Q: The target is a winged helix-turn-helix transcriptional regulator from Pseudomonadota, with this sequence: MKAIAHPLRLKILCVLGEDQVSVQEIVEAVGTSQSNISQHLAILRDKGILSARKDANRVFYRVSDRRTLRLILLMREVFCGIPAPT

The starting binder is this nanobody, numbered sequentially along its chain: QVQLVESGGGLVQAGGSLRLSCAASGRYSSLKNAGWFRQAPGKEREFVAAIRLRIGSTYYADSVKGRFTISRDNAKNTVYLQMNSLKPEDTAVYYCAAAESSDSEGERLEEYDYWGQGTQVTVSS

Here is the predicted structure of the unmutated complex.
Amino acid sequence: MKAIAHPLRLKILCVLGEDQVSVQEIVEAVGTSQSNISQHLAILRDKGILSARKDANRVFYRVSDRRTLRLILLMREVFCGIPAPT
Amino acid sequence: QVQLVESGGGLVQAGGSLRLSCAASGRYSSLKNAGWFRQAPGKEREFVAAIRLRIGSTYYADSVKGRFTISRDNAKNTVYLQMNSLKPEDTAVYYCAAAESSDSEGERLEEYDYWGQGTQVTVSS
């Protein structure tokens, strides 16, 4: 829980959701520097919460920890904002 | 399970603007990515722009960056392409596409499951 108690890391987790998202996309969605995002991604990866995949010159992240994913999905209405259902 | 219908194409003078629309029907909630591709006569279909429908992040081909804007309205199941500062080399049939999954930022044509019929955009000099 401590690894996801940081406001910026919570935003990153909300951006990822159930998807694989590139570092550039995460930077744009969260709205801070790439170096700041990369530091938080490294912390989450080192804790086993995220996994990374390299594709050409890009790096994609996804939530790989099943407990964390369940928390995100449960809390997404409260903490992440809810996109309108389509 | 999803049908896509483009509209908004036409003839415009260089420097002008057009807005393309792509209305989706069917199971819109299954879609993760939408994009625009274009094909000029005698050329391969090429990537123009993509958007992740949930978070709204966008990705553009270098040739259109700064001139074109992709957007979406999930309440209307519609994706848009605002095309500004049009050039004769932008002349092509524009296709809307949508995918239920993506391993990229949306630029890979082979990842798209559904395609519209295309709408012609012609930019005169």
């Amino acid at each position: 829980m401590k690894a996801i108690a940081h406001p910026l890391r919570l935003k990153i987790l909300c951006v990822l959701g159930e998807d694989q998202v590139s570092v550039q996309e995460i930077v744009e969605a969260v709205g801070t520097s790439q170096s700041n995002i990369s530091q938080h991604l490294a912390i989450l990866r080192d804790k086993g919460i995220l996994s990374a995949r390299k594709d050409a010159n890009r790096v994609f992240y996804r939530v790989s920890d099943r407990r964390t994913l369940r928390l995100i999905l449960l809390m997404r209405e409260v903490f992440c904002g809810i996109p309108a259902p389509t | 399970q999803v049908q896509l219908v483009e509209s908004g194409g036409g003839l415009v003078q260089a420097g002008g603007s057009l807005r393309l629309s792509c209305a989706a029907s069917g199971r819109y909630s299954s879609l993760k990515n939408a994009g625009w591709f274009r094909q000029a006569p005698g050329k391969e279909r090429e990537f123009v722009a993509a958007i992740r429908l949930r978070i709204g992040s966008t990705y553009y081909a270098d040739s259109v960056k700064g001139r074109f804007t992709i957007s979406r309205d999930n309440a209307k199941n519609t994706v848009y392409l605002q095309m500004n500062s049009l050039k004769p080399e932008d002349t092509a049939v524009y296709y809307c596409a949508a995918a239920e999954s993506s391993d990229s930022e949306g630029e890979r044509l082979e990842e798209y499951d559904y395609w519209g019929q295309g709408t012609q955009v012609t930019v005169s000099s």

A: Every structure and outcome here is a computed prediction, untested by experiment.

Q: Does Y59W, in CDR2, tend to improve or spoil binding?

A: It is predicted to spoil it, so the starting design remains the reference, meaning the best design so far. Binder Tyr59 only grazes target Arg58, and with tryptophan the binder cannot be placed reliably. The larger ring may not fit there.

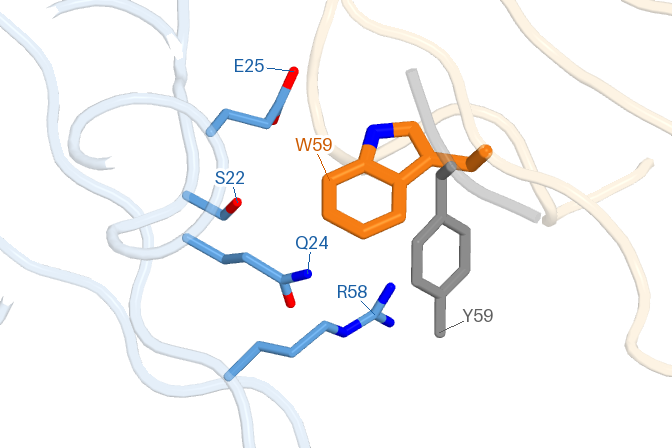
Y59W near target Ser22, Gln24, Glu25 and Arg58, with the old side chain gray, the new one orange and target residues blue. Only one of the repeated predictions is pictured each time, with dashes for its possible hydrogen bonds; only those that persist from model to model count as bonds in the text.

Q: Should I prioritize K32E, in CDR1, when choosing binders to make?

A: No, predicted binding falls sharply. Binder Lys32 forms a salt bridge with Asp19 in a target loop. Glutamate leaves the binding mode uncertain, probably because it turns attraction into repulsion.

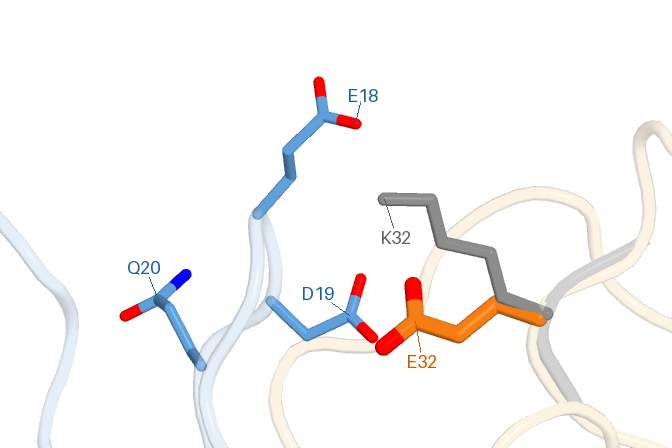
K32E overlaid on the reference pose, beside target Glu18, Asp19 and Gln20.

Q: What happens to affinity when R52N is introduced into CDR2?

A: Predicted affinity falls steeply. Binder Arg52 hydrogen-bonds to the target's Gln20 backbone, rests against its Val21 and Glu25, and forms a salt bridge with that glutamate. Asparagine gives no dependable complex, presumably lacking the reach and charge for these jobs.

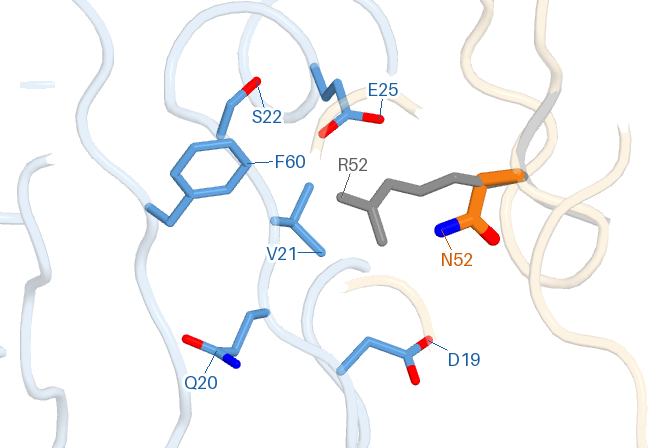
R52N overlaid on the reference pose, near target Gln20, Val21 and Glu25.

Q: Does the T58V variant, in CDR2, bind more tightly than the reference?

A: Yes, it is predicted to bind more tightly, and it becomes the reference. Binder Thr58 only brushes target Glu28, and valine, which swaps a hydroxyl for a methyl, makes no lasting target contact. The contacts don't explain the gain.

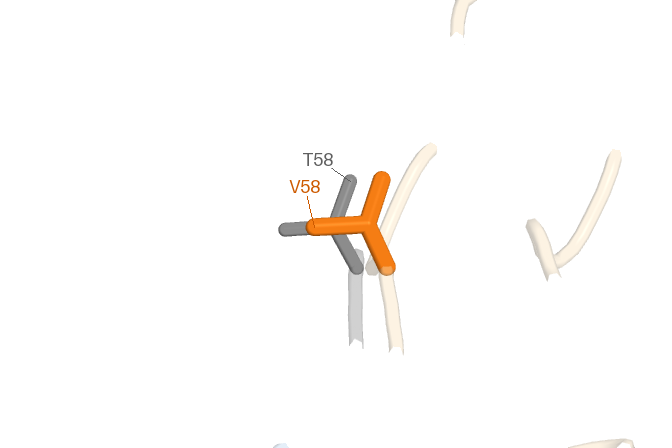
T58V, with no target residue close enough to draw.

Q: Does I55N, in CDR2, make the association less stable?

A: Yes, the modelled association is far less stable. Binder Ile55 sits against Val15 on a target helix, while the asparagine variant has no convincing placement. A polar amide probably suits that hydrophobic spot poorly.

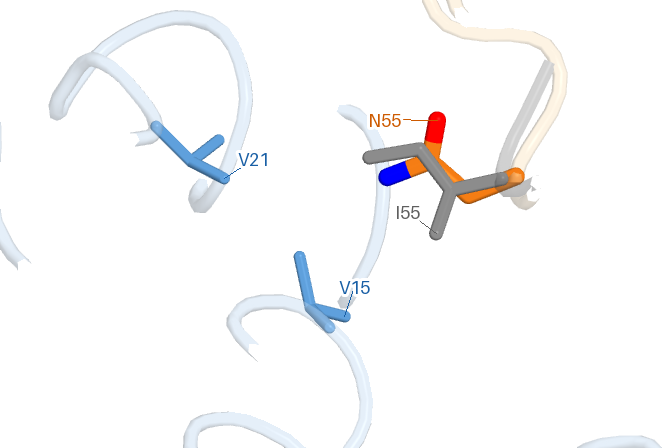
I55N overlaid on the reference pose, beside target Val15 and Val21.

Q: What is the net effect on binding of R52L, in CDR2?

A: A large predicted loss, with no trustworthy arrangement of the complex. Leucine offers hydrophobic bulk but cannot reproduce arginine's salt bridge to target Glu25 or its hydrogen bond to the Gln20 backbone. Bulk alone seems insufficient.

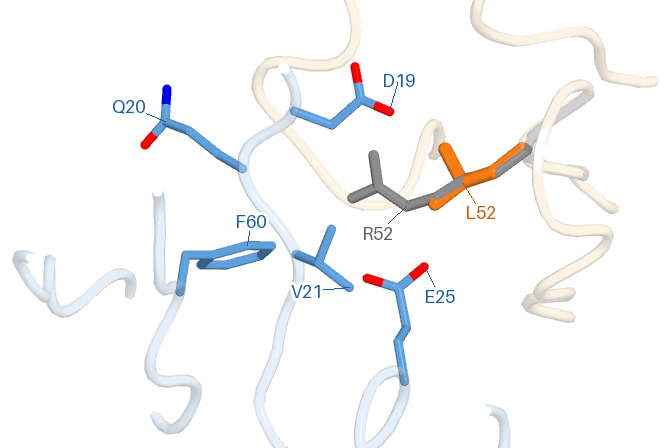
R52L overlaid on the reference pose, near target Gln20, Val21 and Glu25.

Q: Does D103W, in CDR3, improve or spoil binding?

A: It is predicted to spoil it badly. Binder Asp103 hydrogen-bonds to target Gln20 and, through its backbone, to target Arg53. Tryptophan keeps only the backbone bond, so it appears to give up a contact while its bulky ring earns nothing in return.

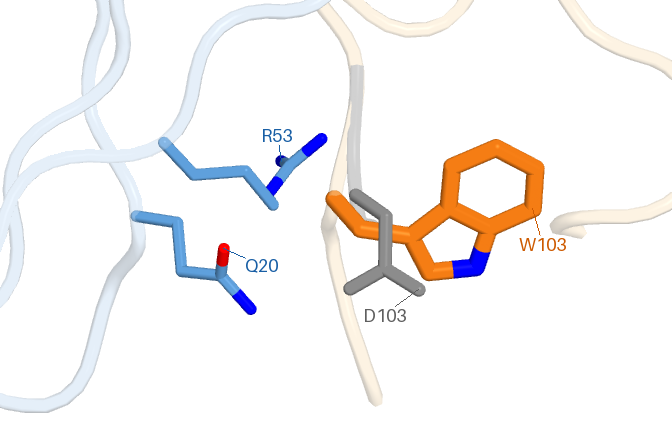
D103W with target Gln20 and Arg53.

Q: Should I prioritize D103R at the same position?

A: Yes, predicted binding rises, and D103R joins T58V in the reference. Arginine also loses the bond to target Gln20 and keeps the backbone bond, but it lies against Arg53 on a target strand. That added packing may outweigh having two positive charges close together.

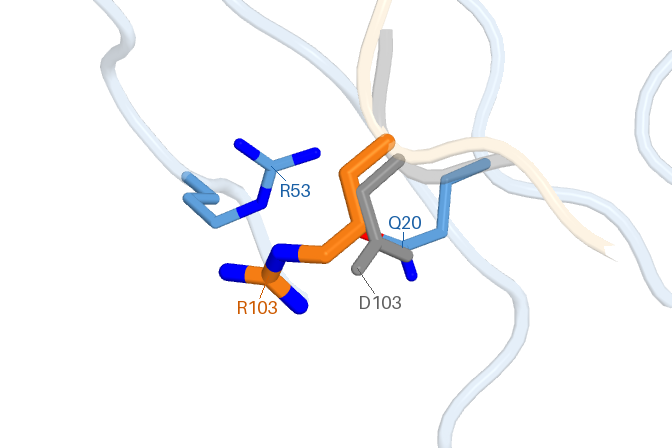
D103R with target Gln20 and Arg53.

Q: What happens to affinity with E107D, in CDR3?

A: Computed affinity drops sharply. Like binder Glu107, aspartate forms a salt bridge with target Arg58, but binder Arg103 no longer rests against target Arg53. The shorter side chain may pull the loop out of position to keep its bridge.

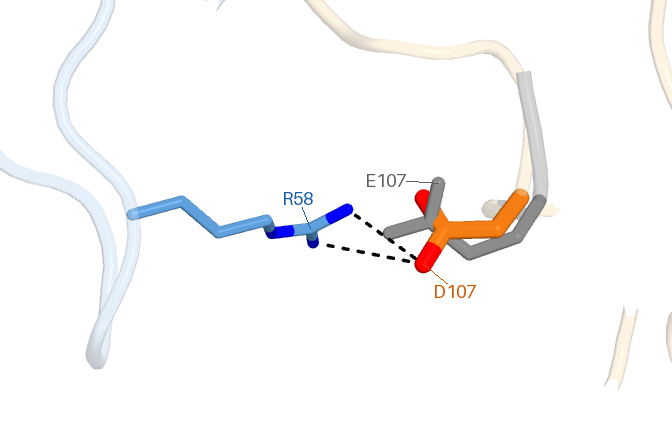
E107D with target Arg58.

Q: Does the R103Y variant, in CDR3, bind more tightly than the reference?

A: No, it is predicted to bind less tightly. Tyrosine keeps the backbone bond to target Arg53 and removes the like-charge pairing, but loses the packing against that residue. A flexible side chain may settle there more easily than either aromatic ring tried.

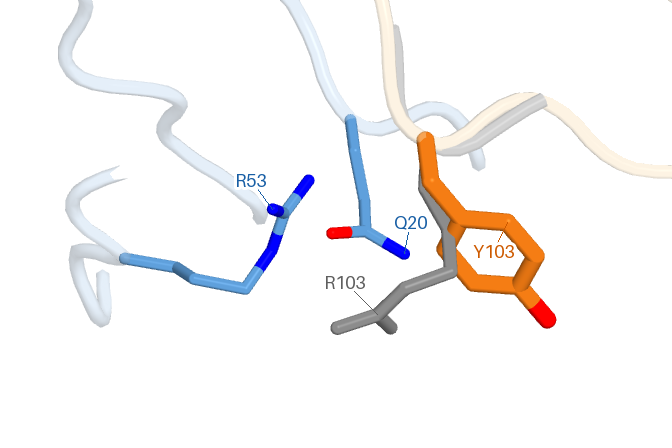
R103Y with target Gln20 and Arg53.

Q: Does E107T, in CDR3, make the association less stable?

A: Yes, far less stable in the prediction. Threonine loses the salt bridge to target Arg58 and finds no consistent partner. Other contacts shift too: binder Arg52 leaves target Val21 as binder Ile55 meets it, and binder Glu105 loses its packing against target Ser22. Together with E107D, this suggests that both charge and length matter.

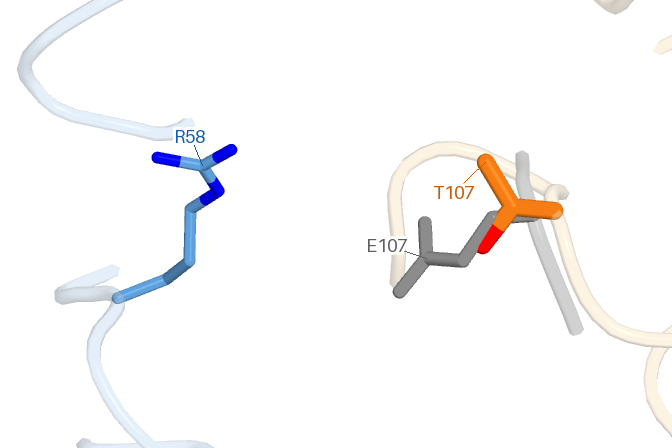
E107T with target Arg58.

Q: What is the net effect of altering the reference with E105I, in CDR3?

A: A net gain in predicted binding, so the edit is carried forward. Binder Glu105 hydrogen-bonds to target Ser22, forms a salt bridge with target Arg58 and touches target Phe60, but it also presses against the target's negatively charged Glu25. Isoleucine gives up the polar bonds and nestles against Arg58 and Phe60 on the target strand.

Nearby, binder Tyr59 gains a hydrogen bond and packing with target Glu25, binder Ser57 trades its hydrogen bond to that residue for packing, and binder Arg52 loses contact with target Val21. Relief of repulsion, hydrophobic fit and this rearrangement may all contribute.

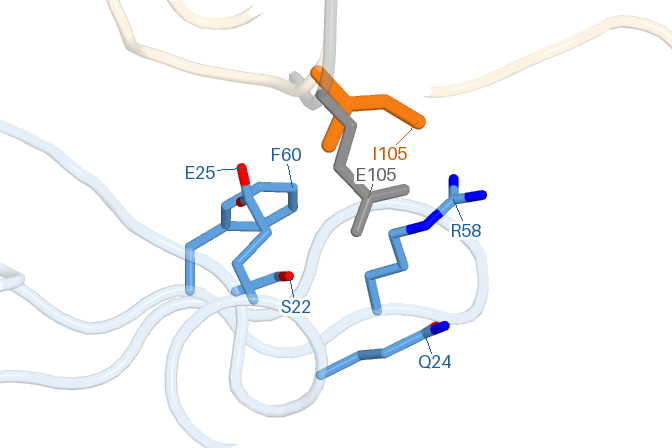
E105I with target Ser22, Glu25, Arg58 and Phe60.

Q: Does R54K, in CDR2, tend to improve or spoil binding?

A: It is expected to spoil it severely. Binder Arg54 hydrogen-bonds to the target backbone at Cys14, Val15 and Leu16, at a helix end, and forms a salt bridge with target Asp19. Lysine keeps none of this and ends up near the target's positive Arg76. The site seems to need arginine's branched group of hydrogen-bond donors as well as its charge.

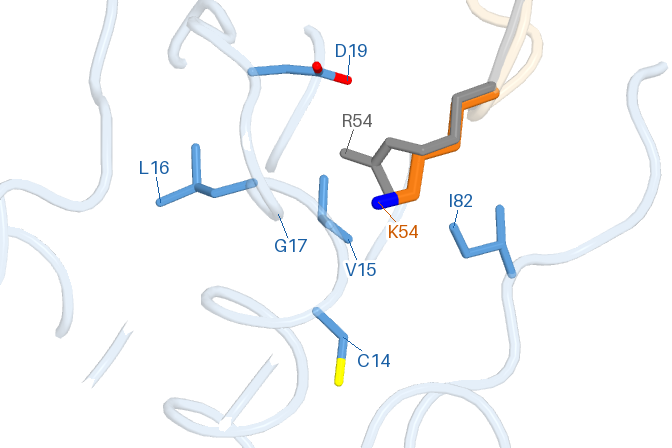
R54K with target Cys14, Val15, Leu16 and Asp19.

Q: Should I prioritize I55K, in CDR2?

A: No, predicted binding falls a long way. In this reference, binder Ile55 only skims target Val15, Val21 and Glu25, yet lysine leaves the complex poorly defined. As with asparagine, a polar group seems unwelcome beside those valines.

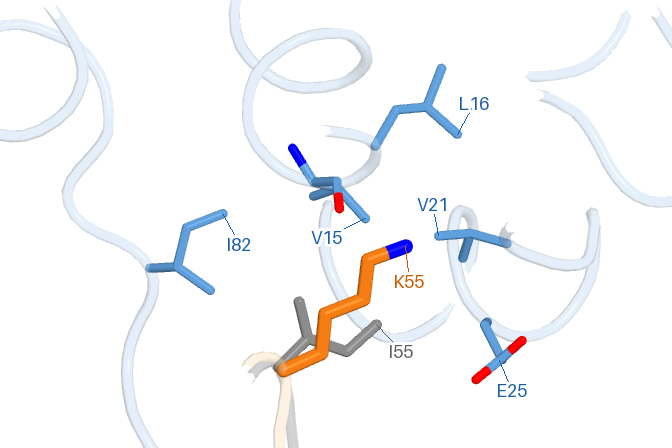
I55K overlaid on the reference pose, near target Val15, Val21 and Glu25.

Q: What happens to affinity when S104N is introduced into CDR3?

A: Predicted affinity holds about steady, and the reference keeps serine. Binder Ser104 lightly touches target Asp55 and Phe60, whereas asparagine hydrogen-bonds to the first and leans on the second. The contacts don't explain why this brings no clear gain.

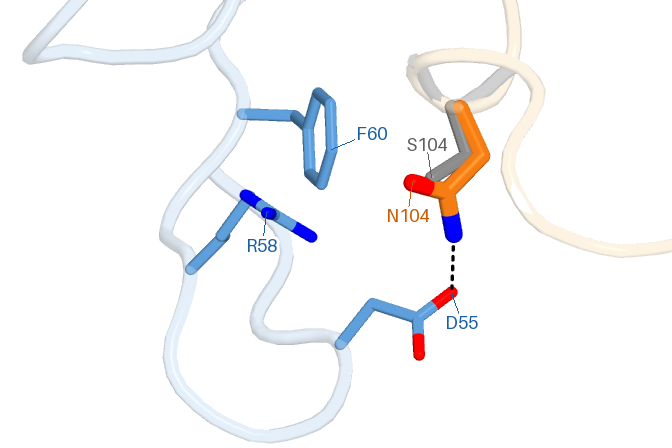
S104N with target Asp55, Arg58 and Phe60.

Q: Does the R108G variant, in CDR3, bind more tightly than the reference?

A: No, it is predicted to bind far less tightly, and its placement becomes unreliable. Glycine removes the salt bridge from binder Arg108 to target Asp55, and may also make the loop floppier.

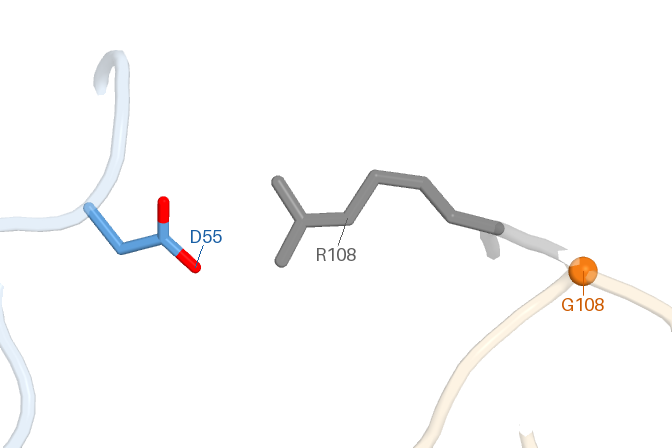
R108G with target Asp55.

Q: Does S102I, in CDR3, make the association less stable?

A: Yes, the computed association is much less stable. Binder Ser102 fits against target Asp19 and hydrogen-bonds to the target's Gln20 backbone, while isoleucine merely grazes Gln20. Binder Arg52 regains target Val21 and binder Ser57 its hydrogen bond to target Glu25, but these apparently cannot make up for losing a small polar residue against the loop.

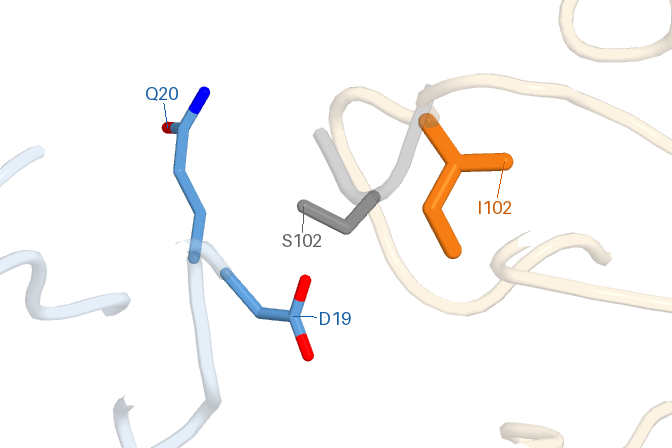
S102I with target Asp19 and Gln20.

Q: What is the net effect on binding of S57D, in CDR2?

A: A large predicted loss. Binder Ser57 lies against target Glu25, and with aspartate no reliable binding mode emerges. Repulsion between the neighbouring acids is a likely cause.

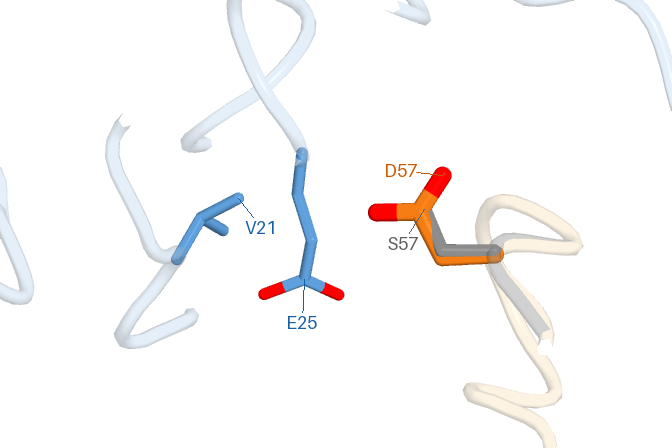
S57D overlaid on the reference pose, beside target Val21 and Glu25.

Q: Does R52H, in CDR2, improve or spoil binding?

A: It is predicted to spoil it greatly, leaving the binder's position in doubt. Histidine is shorter than arginine and mostly neutral. Like asparagine and leucine, it probably cannot pair with target Glu25 while reaching the Gln20 backbone.

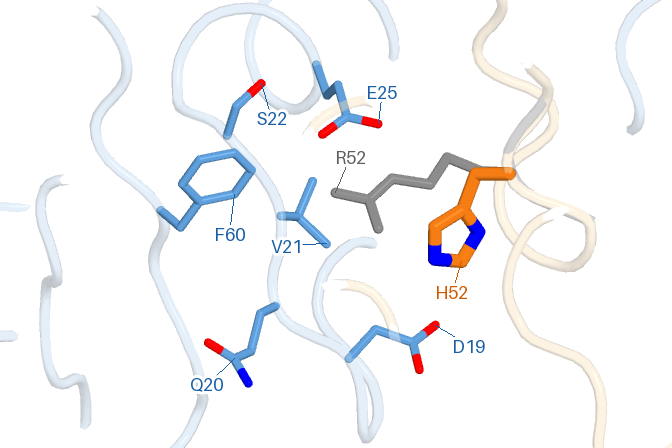
R52H overlaid on the reference pose, near target Gln20, Val21 and Glu25.

Q: Which design is best overall?

A: The one carrying T58V, D103R and E105I, which is predicted to bind far better than the start and has a confidently modelled interface.

Its sequence is: QVQLVESGGGLVQAGGSLRLSCAASGRYSSLKNAGWFRQAPGKEREFVAAIRLRIGSVYYADSVKGRFTISRDNAKNTVYLQMNSLKPEDTAVYYCAAAESSRSIGERLEEYDYWGQGTQVTVSS

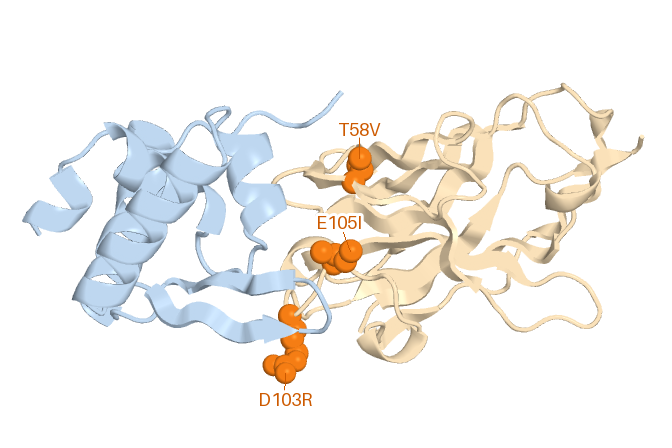
The whole final complex, with the target pale blue, the binder pale orange and the side chains that differ from the start as orange spheres.

Q: What does this target want from a binder?

A: The predictions favor positive side chains facing the target's acids: binder Lys32 and Arg54 at target Asp19, binder Arg52 at target Glu25, and binder Arg108 at target Asp55. The arginines at 52 and 54 also bond to the target backbone, and even lysine fails to substitute at 54.

Along the target's strands, they favor a full-length glutamate at binder 107 for target Arg58, isoleucine at 105 against target Arg58 and Phe60, and arginine at 103 alongside target Arg53. Elsewhere in the binder, they favor hydrophobic Ile55, small polar Ser57 and Ser102, and Tyr59 bonding to target Glu25. Binder Val58 helps without a steady contact.

They argue against acids near target Asp19 or Glu25, polar residues at binder 55, aromatic rings at 103, extra bulk at 59 or 102, and shortening the charged side chains at 52, 107 or 108.